Our starting design was a 70-residue minibinder that laid its first helix along a helical stretch of the target, transcription factor RF2b-like isoform X1 from Capsicum annuum. All the structures and binding outcomes here were computed, not measured.

The target: MFLILRILYRILANRQSASRSKERKARYITELERKVQTLQTEATTLSAQLTLFQRDTTQFTNENTELKLRLQAMAQEAQCQGPYSENANTRAKEENYFSASSWKLPRRGVL

The starting binder: MTLKEELLAREIRERTGYEKLVVLYKKILANSDDGDSPSSKKTKKEIKISKKEIKELTKEIKQLKKKLAQ

Computed backbone of the complex, before any changes:
């Protein structure tokens, strides 16, 4: 009679221990799922920021290269015309200002 | 604003763009589990390229500021 009660008590204790182990595993899985979601959100945010900044920086580089090419072309045109003109014309004012500039070529890696 | 002043402002903006890219690339590397993956090697290469551009732009900006101060 007392042996049967000991066996039943041991079965109940094992069931309680197994239930607590399942609860700890379930909480751990839920915690991991939350961490995965957080990491996915952070990765998505970083990817979107990177795409935006790459596009903006490429646009700035292209615009700066275009401006440099225009200034170089204006300086070359003024140089070809200036030595033989007795009257400076209005178009040469800004070109003379930039003809003293030090930049000559756009950066090759921009395109 | 003169054309030289406009170019100075635009070059500063471009340099800031590369500086922001370097910060983001470093964050991506810090979140990477494998620093030797092909993706991480590409990111390290992009950082080197961006730092080179920052250095070149800094030289050009310094020269432009010098000319404008005269």

At one end, binder L3 and L7 rested against the target around L67, K68 and L71, while binder R10 paired with target E63, and binder E11 and E60 with target K68. Further along, binder E14, Y18, L21, L24 and Y25 followed the target from N64 back to Q49.

We began with L3->Q, E11->H, Y18->S and L21->H. In simulations of the complex, this variant bound far less favorably than the starting design. No reliable pose emerged. Polar groups had replaced the leucines covering target L71 and F53, and the acid facing target K68 was gone; any of these could have mattered.

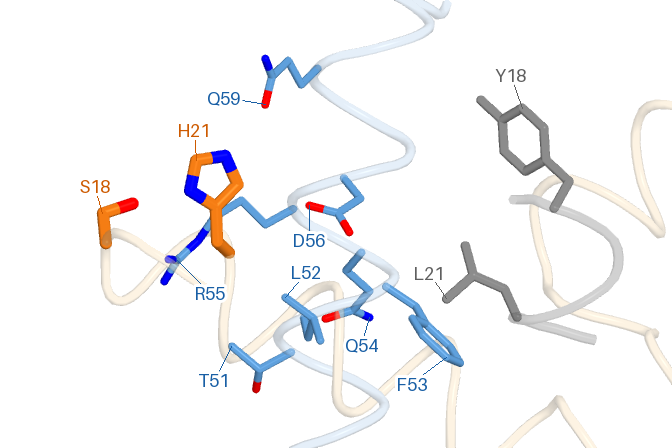
L21->H and Y18->S on the earlier pose near target F53 and Q54, with old side chains gray, new ones orange and target residues blue. Each close-up shows one of several predicted models, with close polar atoms joined by dashes; the description keeps to bonds found in a majority of the models.

With Q63->K, predicted binding stayed about where it was. On the binder's second helix, the glutamine had grazed target S102, whereas the lysine leaned on target Y97. That peripheral contact apparently added little, and the starting design remained the current lead.

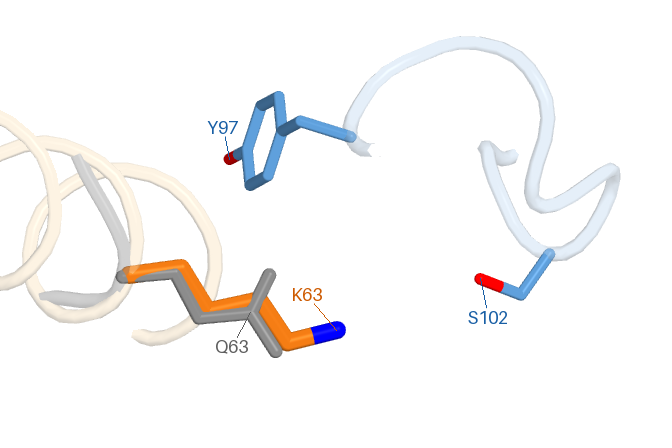
Q63->K beside target Y97 and S102, with the old binder overlaid on the new pose.

Grafting E14->R, Y18->S, L24->E and E60->K onto the current lead greatly loosened its modelled grip. The binder could not be placed with confidence. Position 60 had lost its attraction to target K68, and an acid had replaced the leucine against target L50 and F53, both plausible costs, though neither was isolated.

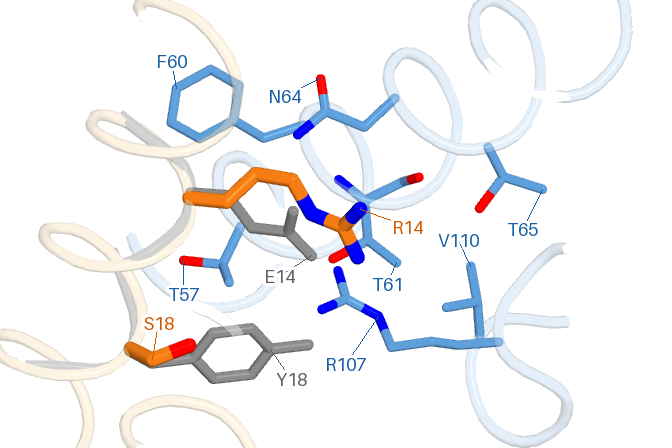
E14->R and Y18->S on the earlier pose, near target T57, F60, T61 and N64.

For K4->Q, L7->M, R10->L and G17->N, computed affinity seemed far lower than the current lead's. The original residues had met target F98, L67, E63 and T57, respectively, among others. Without a trustworthy new pose, the contacts could not explain the drop.

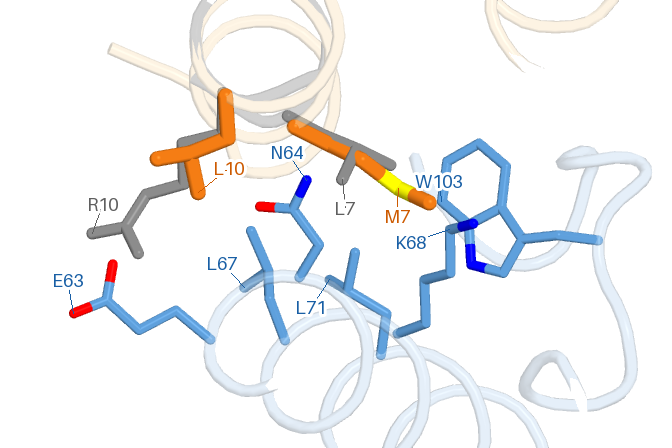
L7->M and R10->L on the earlier pose, near target E63, N64, L67 and K68.

The binder was next altered by R10->S alone, and its predicted grip tightened. Arginine had made a salt bridge to target E63 and a backbone hydrogen bond to target N64; serine gave up the bridge but still bonded to N64. Binder L3 also reached target R70 and binder E11 gained a backbone bond to N64, although binder Y18 lost its bond to target T61. Perhaps a small polar side chain let the helices settle together better. This became the current lead.

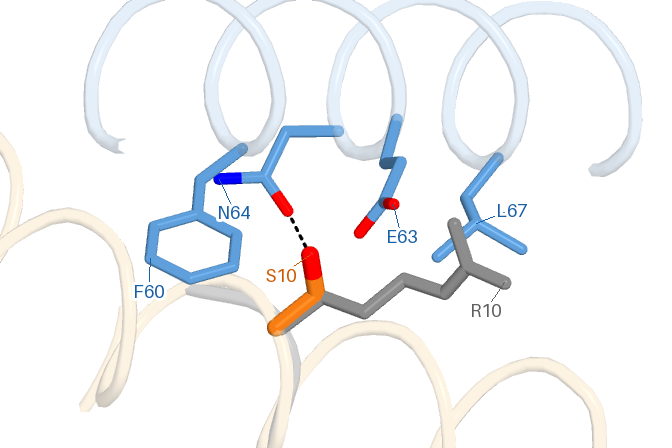
R10->S among target F60, E63, N64 and L67, with the old binder overlaid on the new pose.

Then came E14->T, Y18->H, L24->T and N31->L, which together strengthened predicted binding. Asparagine 31 had only brushed target L46, but leucine nestled against target E42, A43 and L46, and binder I28 joined in on target L46 and L50. Binder T14 traded the glutamate's bonds to target T61 and N64 for one to the backbone of target F60. Binder H18 stayed on target T57, and binder T24 kept only target L50. Longer hydrophobic coverage may have outweighed the losses, but no single change can take the credit. All four were carried forward with S10.

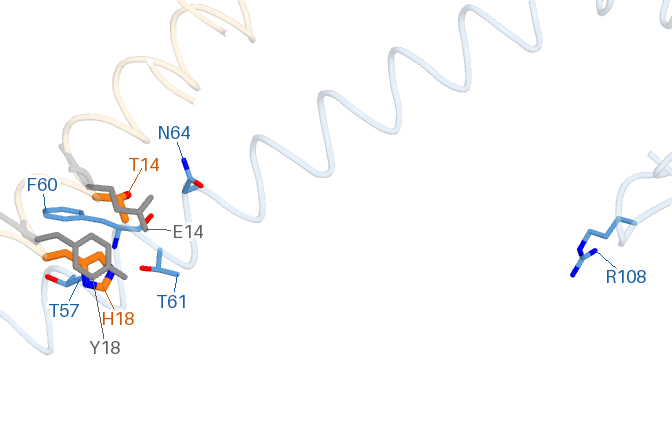
E14->T and Y18->H near target T57, F60, T61 and N64.

In simulations, the variant with E6->R, R13->E, L21->F and L31->I bound far less favorably than this new lead. The pose shifted: positions 6, 13 and 31 lost steady contact, and position 21 left target F53, Q54 and T57 for R108. Binder R13 had by now been pairing with target E63, so reversing its charge may have contributed.

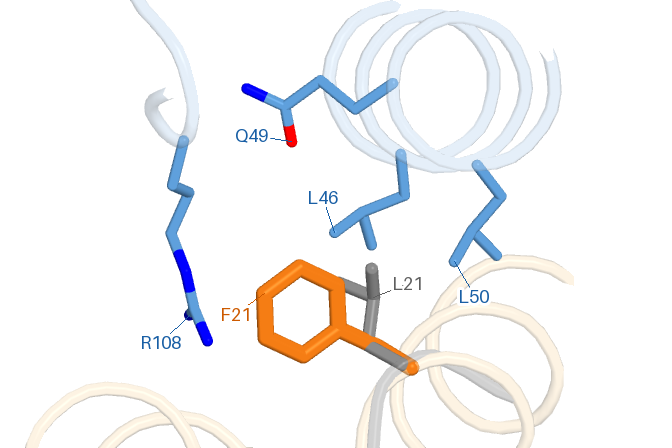
L21->F with target L46, Q49, L50 and R108, the old binder overlaid on the new pose.

What happened with L3->M was that computed binding hardly moved. Methionine kept the leucine's contacts with target R70 and L71 and extended to M74. Either hydrophobic side chain seemed adequate, and leucine stayed.

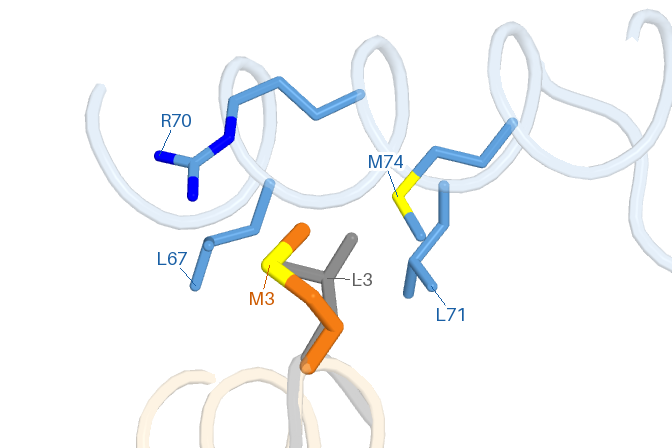
L3->M near target R70, L71 and M74, with the old binder overlaid on the new pose.

Putting R13->Y into the current lead sharply loosened its predicted hold. Arginine had lain against target F60 while pairing with E63; tyrosine ended up on target L46, in a different pose. Arginine offers both a greasy stem and a positive tip, and this site probably benefited from the combination.

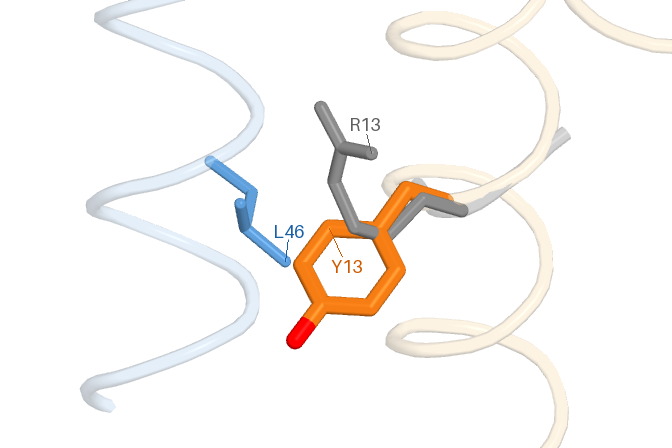
R13->Y beside target L46, with the old binder overlaid on the new pose.

The L7->Y variant's expected affinity appeared much the same as the current lead's. Leucine had touched target K68, and the larger ring spread over target N64, L67, K68 and L71. However, binder E11 and E60 lost their salt bridges to K68, possibly cancelling the gain. The change was not kept.

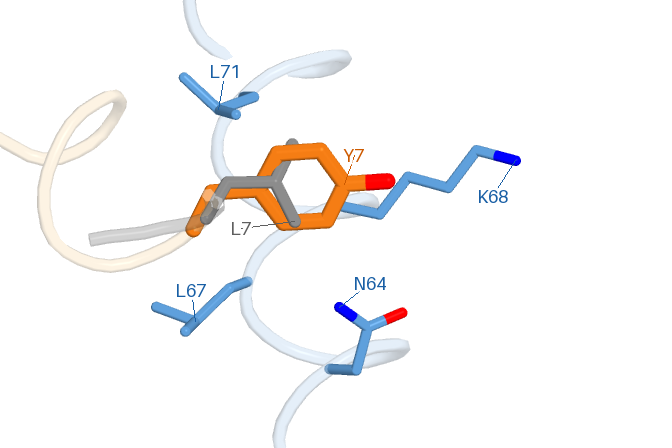
L7->Y against target N64, L67, K68 and L71.

When the binder was altered by T14->R, its modelled grip remained about as it was. The bond to target F60's backbone gave way to packing on target T61 and N64 and a hydrogen bond to N64. Arginine also brought positive charge near target K68, which may have offset those contacts. Threonine stayed.

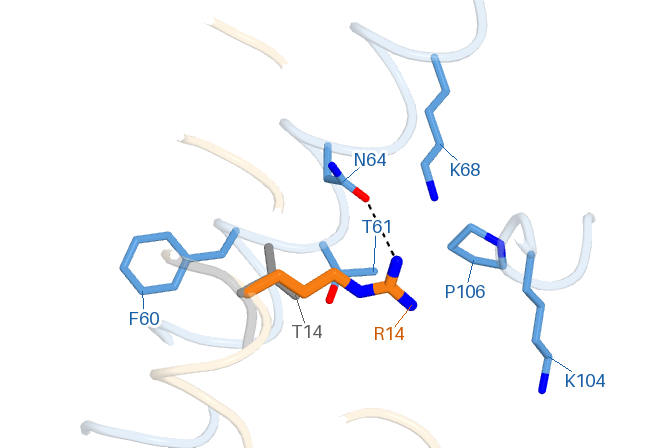
T14->R near target F60, T61, N64 and K68, with the old binder overlaid on the new pose.

Next was L3->G, which greatly weakened predicted binding. Leucine had rested on target R70 and L71; glycine held no stable contact, and the pose changed. Since methionine had been tolerated, this end probably needed a substantial hydrophobic side chain, though glycine can also fray a helix.

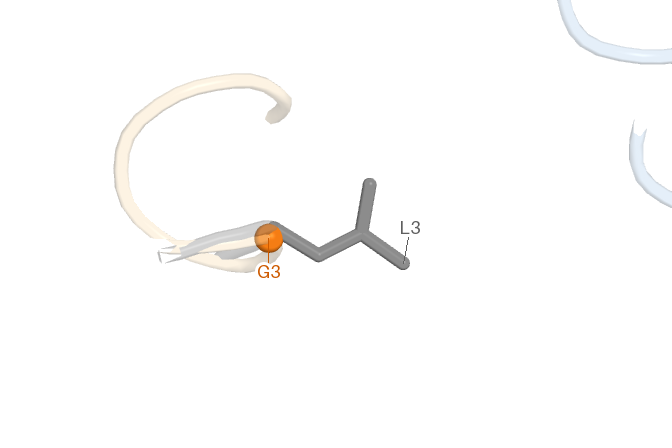
L3->G, with the old binder overlaid on the new pose and no target residue near enough to draw.

Simulated with the target, the variant carrying H18->Q, K20->F, K27->Y and L31->Y bound much less favorably than the current lead. The replaced residues had lined the target from T57 past F53 and L46 to E42, and no dependable pose survived. The aromatic rings might have crowded that surface, but the cause remained unresolved.

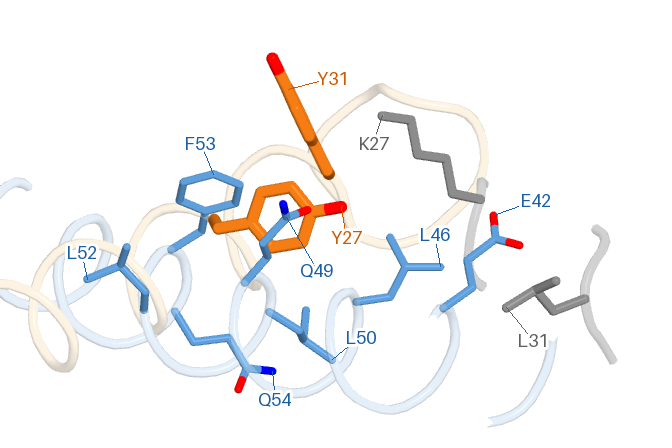
L31->Y and K27->Y on the earlier pose, near target E42, L46, Q49 and L50.

With I28->F, predicted binding essentially stayed put. Phenylalanine covered target L46 and L50, as isoleucine had, and added S47. There seemed to be room for a ring but little reward, so isoleucine remained.

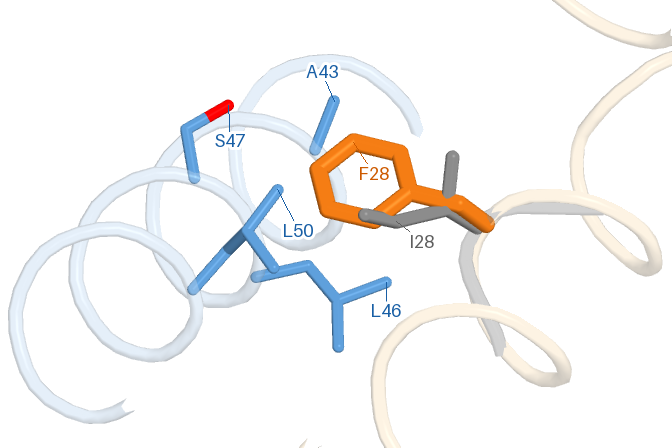
I28->F near target L46, S47 and L50, with the old binder overlaid on the new pose.

Grafting E11->V, K20->E, I28->L and L31->F onto the current lead left its computed grip far looser. Position 11 lost its salt bridge to target K68, and the binder slid along the target: position 20 moved from target F53 to L39, while positions 28 and 31 left target L46 for the area around L32. Those new contacts evidently did not compensate.

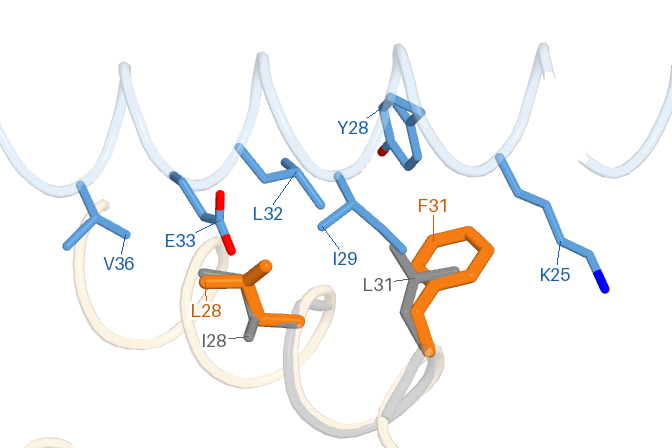
L31->F and I28->L near target Y28, I29, L32 and E33, with the old binder overlaid on the new pose.

For H18->S, predicted affinity seemed about equal to the current lead's. Histidine had sat against target T57, whereas serine only skimmed it, and binder K4 and E46 gained salt bridges to target E94 and R108. The change was not kept, but it suggested that serine here need not have caused the earlier losses involving Y18->S.

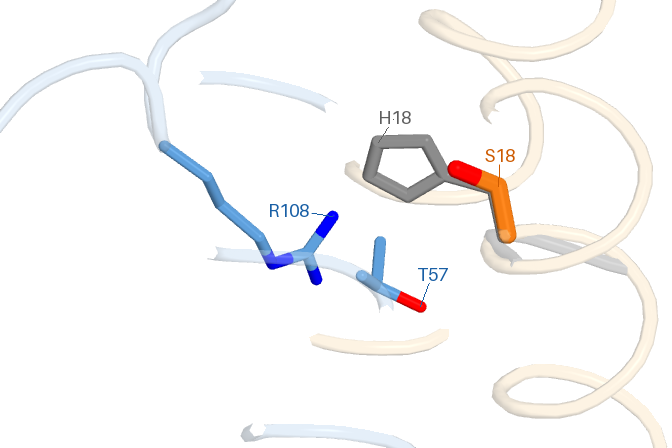
H18->S near target T57 and R108, with the old binder overlaid on the new pose.

The best design overall therefore carried R10->S, E14->T, Y18->H, L24->T and N31->L. It was predicted to bind far better than the start, with a confidently modelled interface.

Its sequence: MTLKEELLASEIRTRTGHEKLVVTYKKILALSDDGDSPSSKKTKKEIKISKKEIKELTKEIKQLKKKLAQ

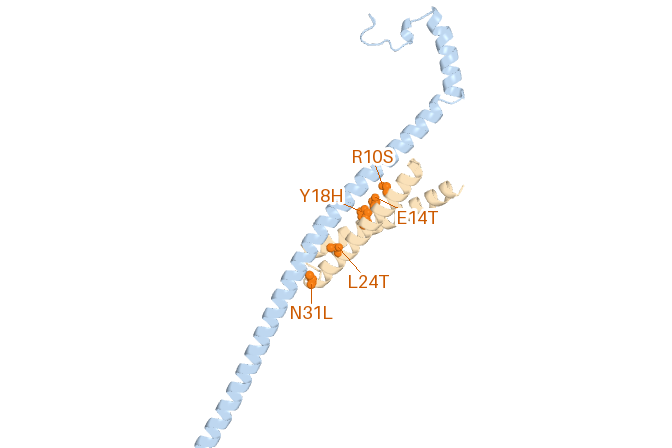
The final complex, with the target pale blue, the binder pale orange and side chains that differ from the start as orange spheres.

So what did this target want? The predictions favored a long helical face with hydrophobic anchors at both ends: leucine or methionine at binder position 3 against target R70 and L71, and leucine at 31 with isoleucine or phenylalanine at 28 around target L46. Between them, the best design kept binder L21 on target F53 and binder Y25 on target L50 and Q54. It placed a small polar residue at 10 by target N64, arginine at 13 by target F60 and E63, and acids at 11 and 60 by target K68.

Binder positions 7, 14, 18 and 63 each tolerated a substitution without clear benefit. The predictions disfavored glycine at 3 and tyrosine at 13. Less certainly, because those changes came in groups, they argued against reversing interface charges, replacing binder L21, or putting an aromatic ring at 31.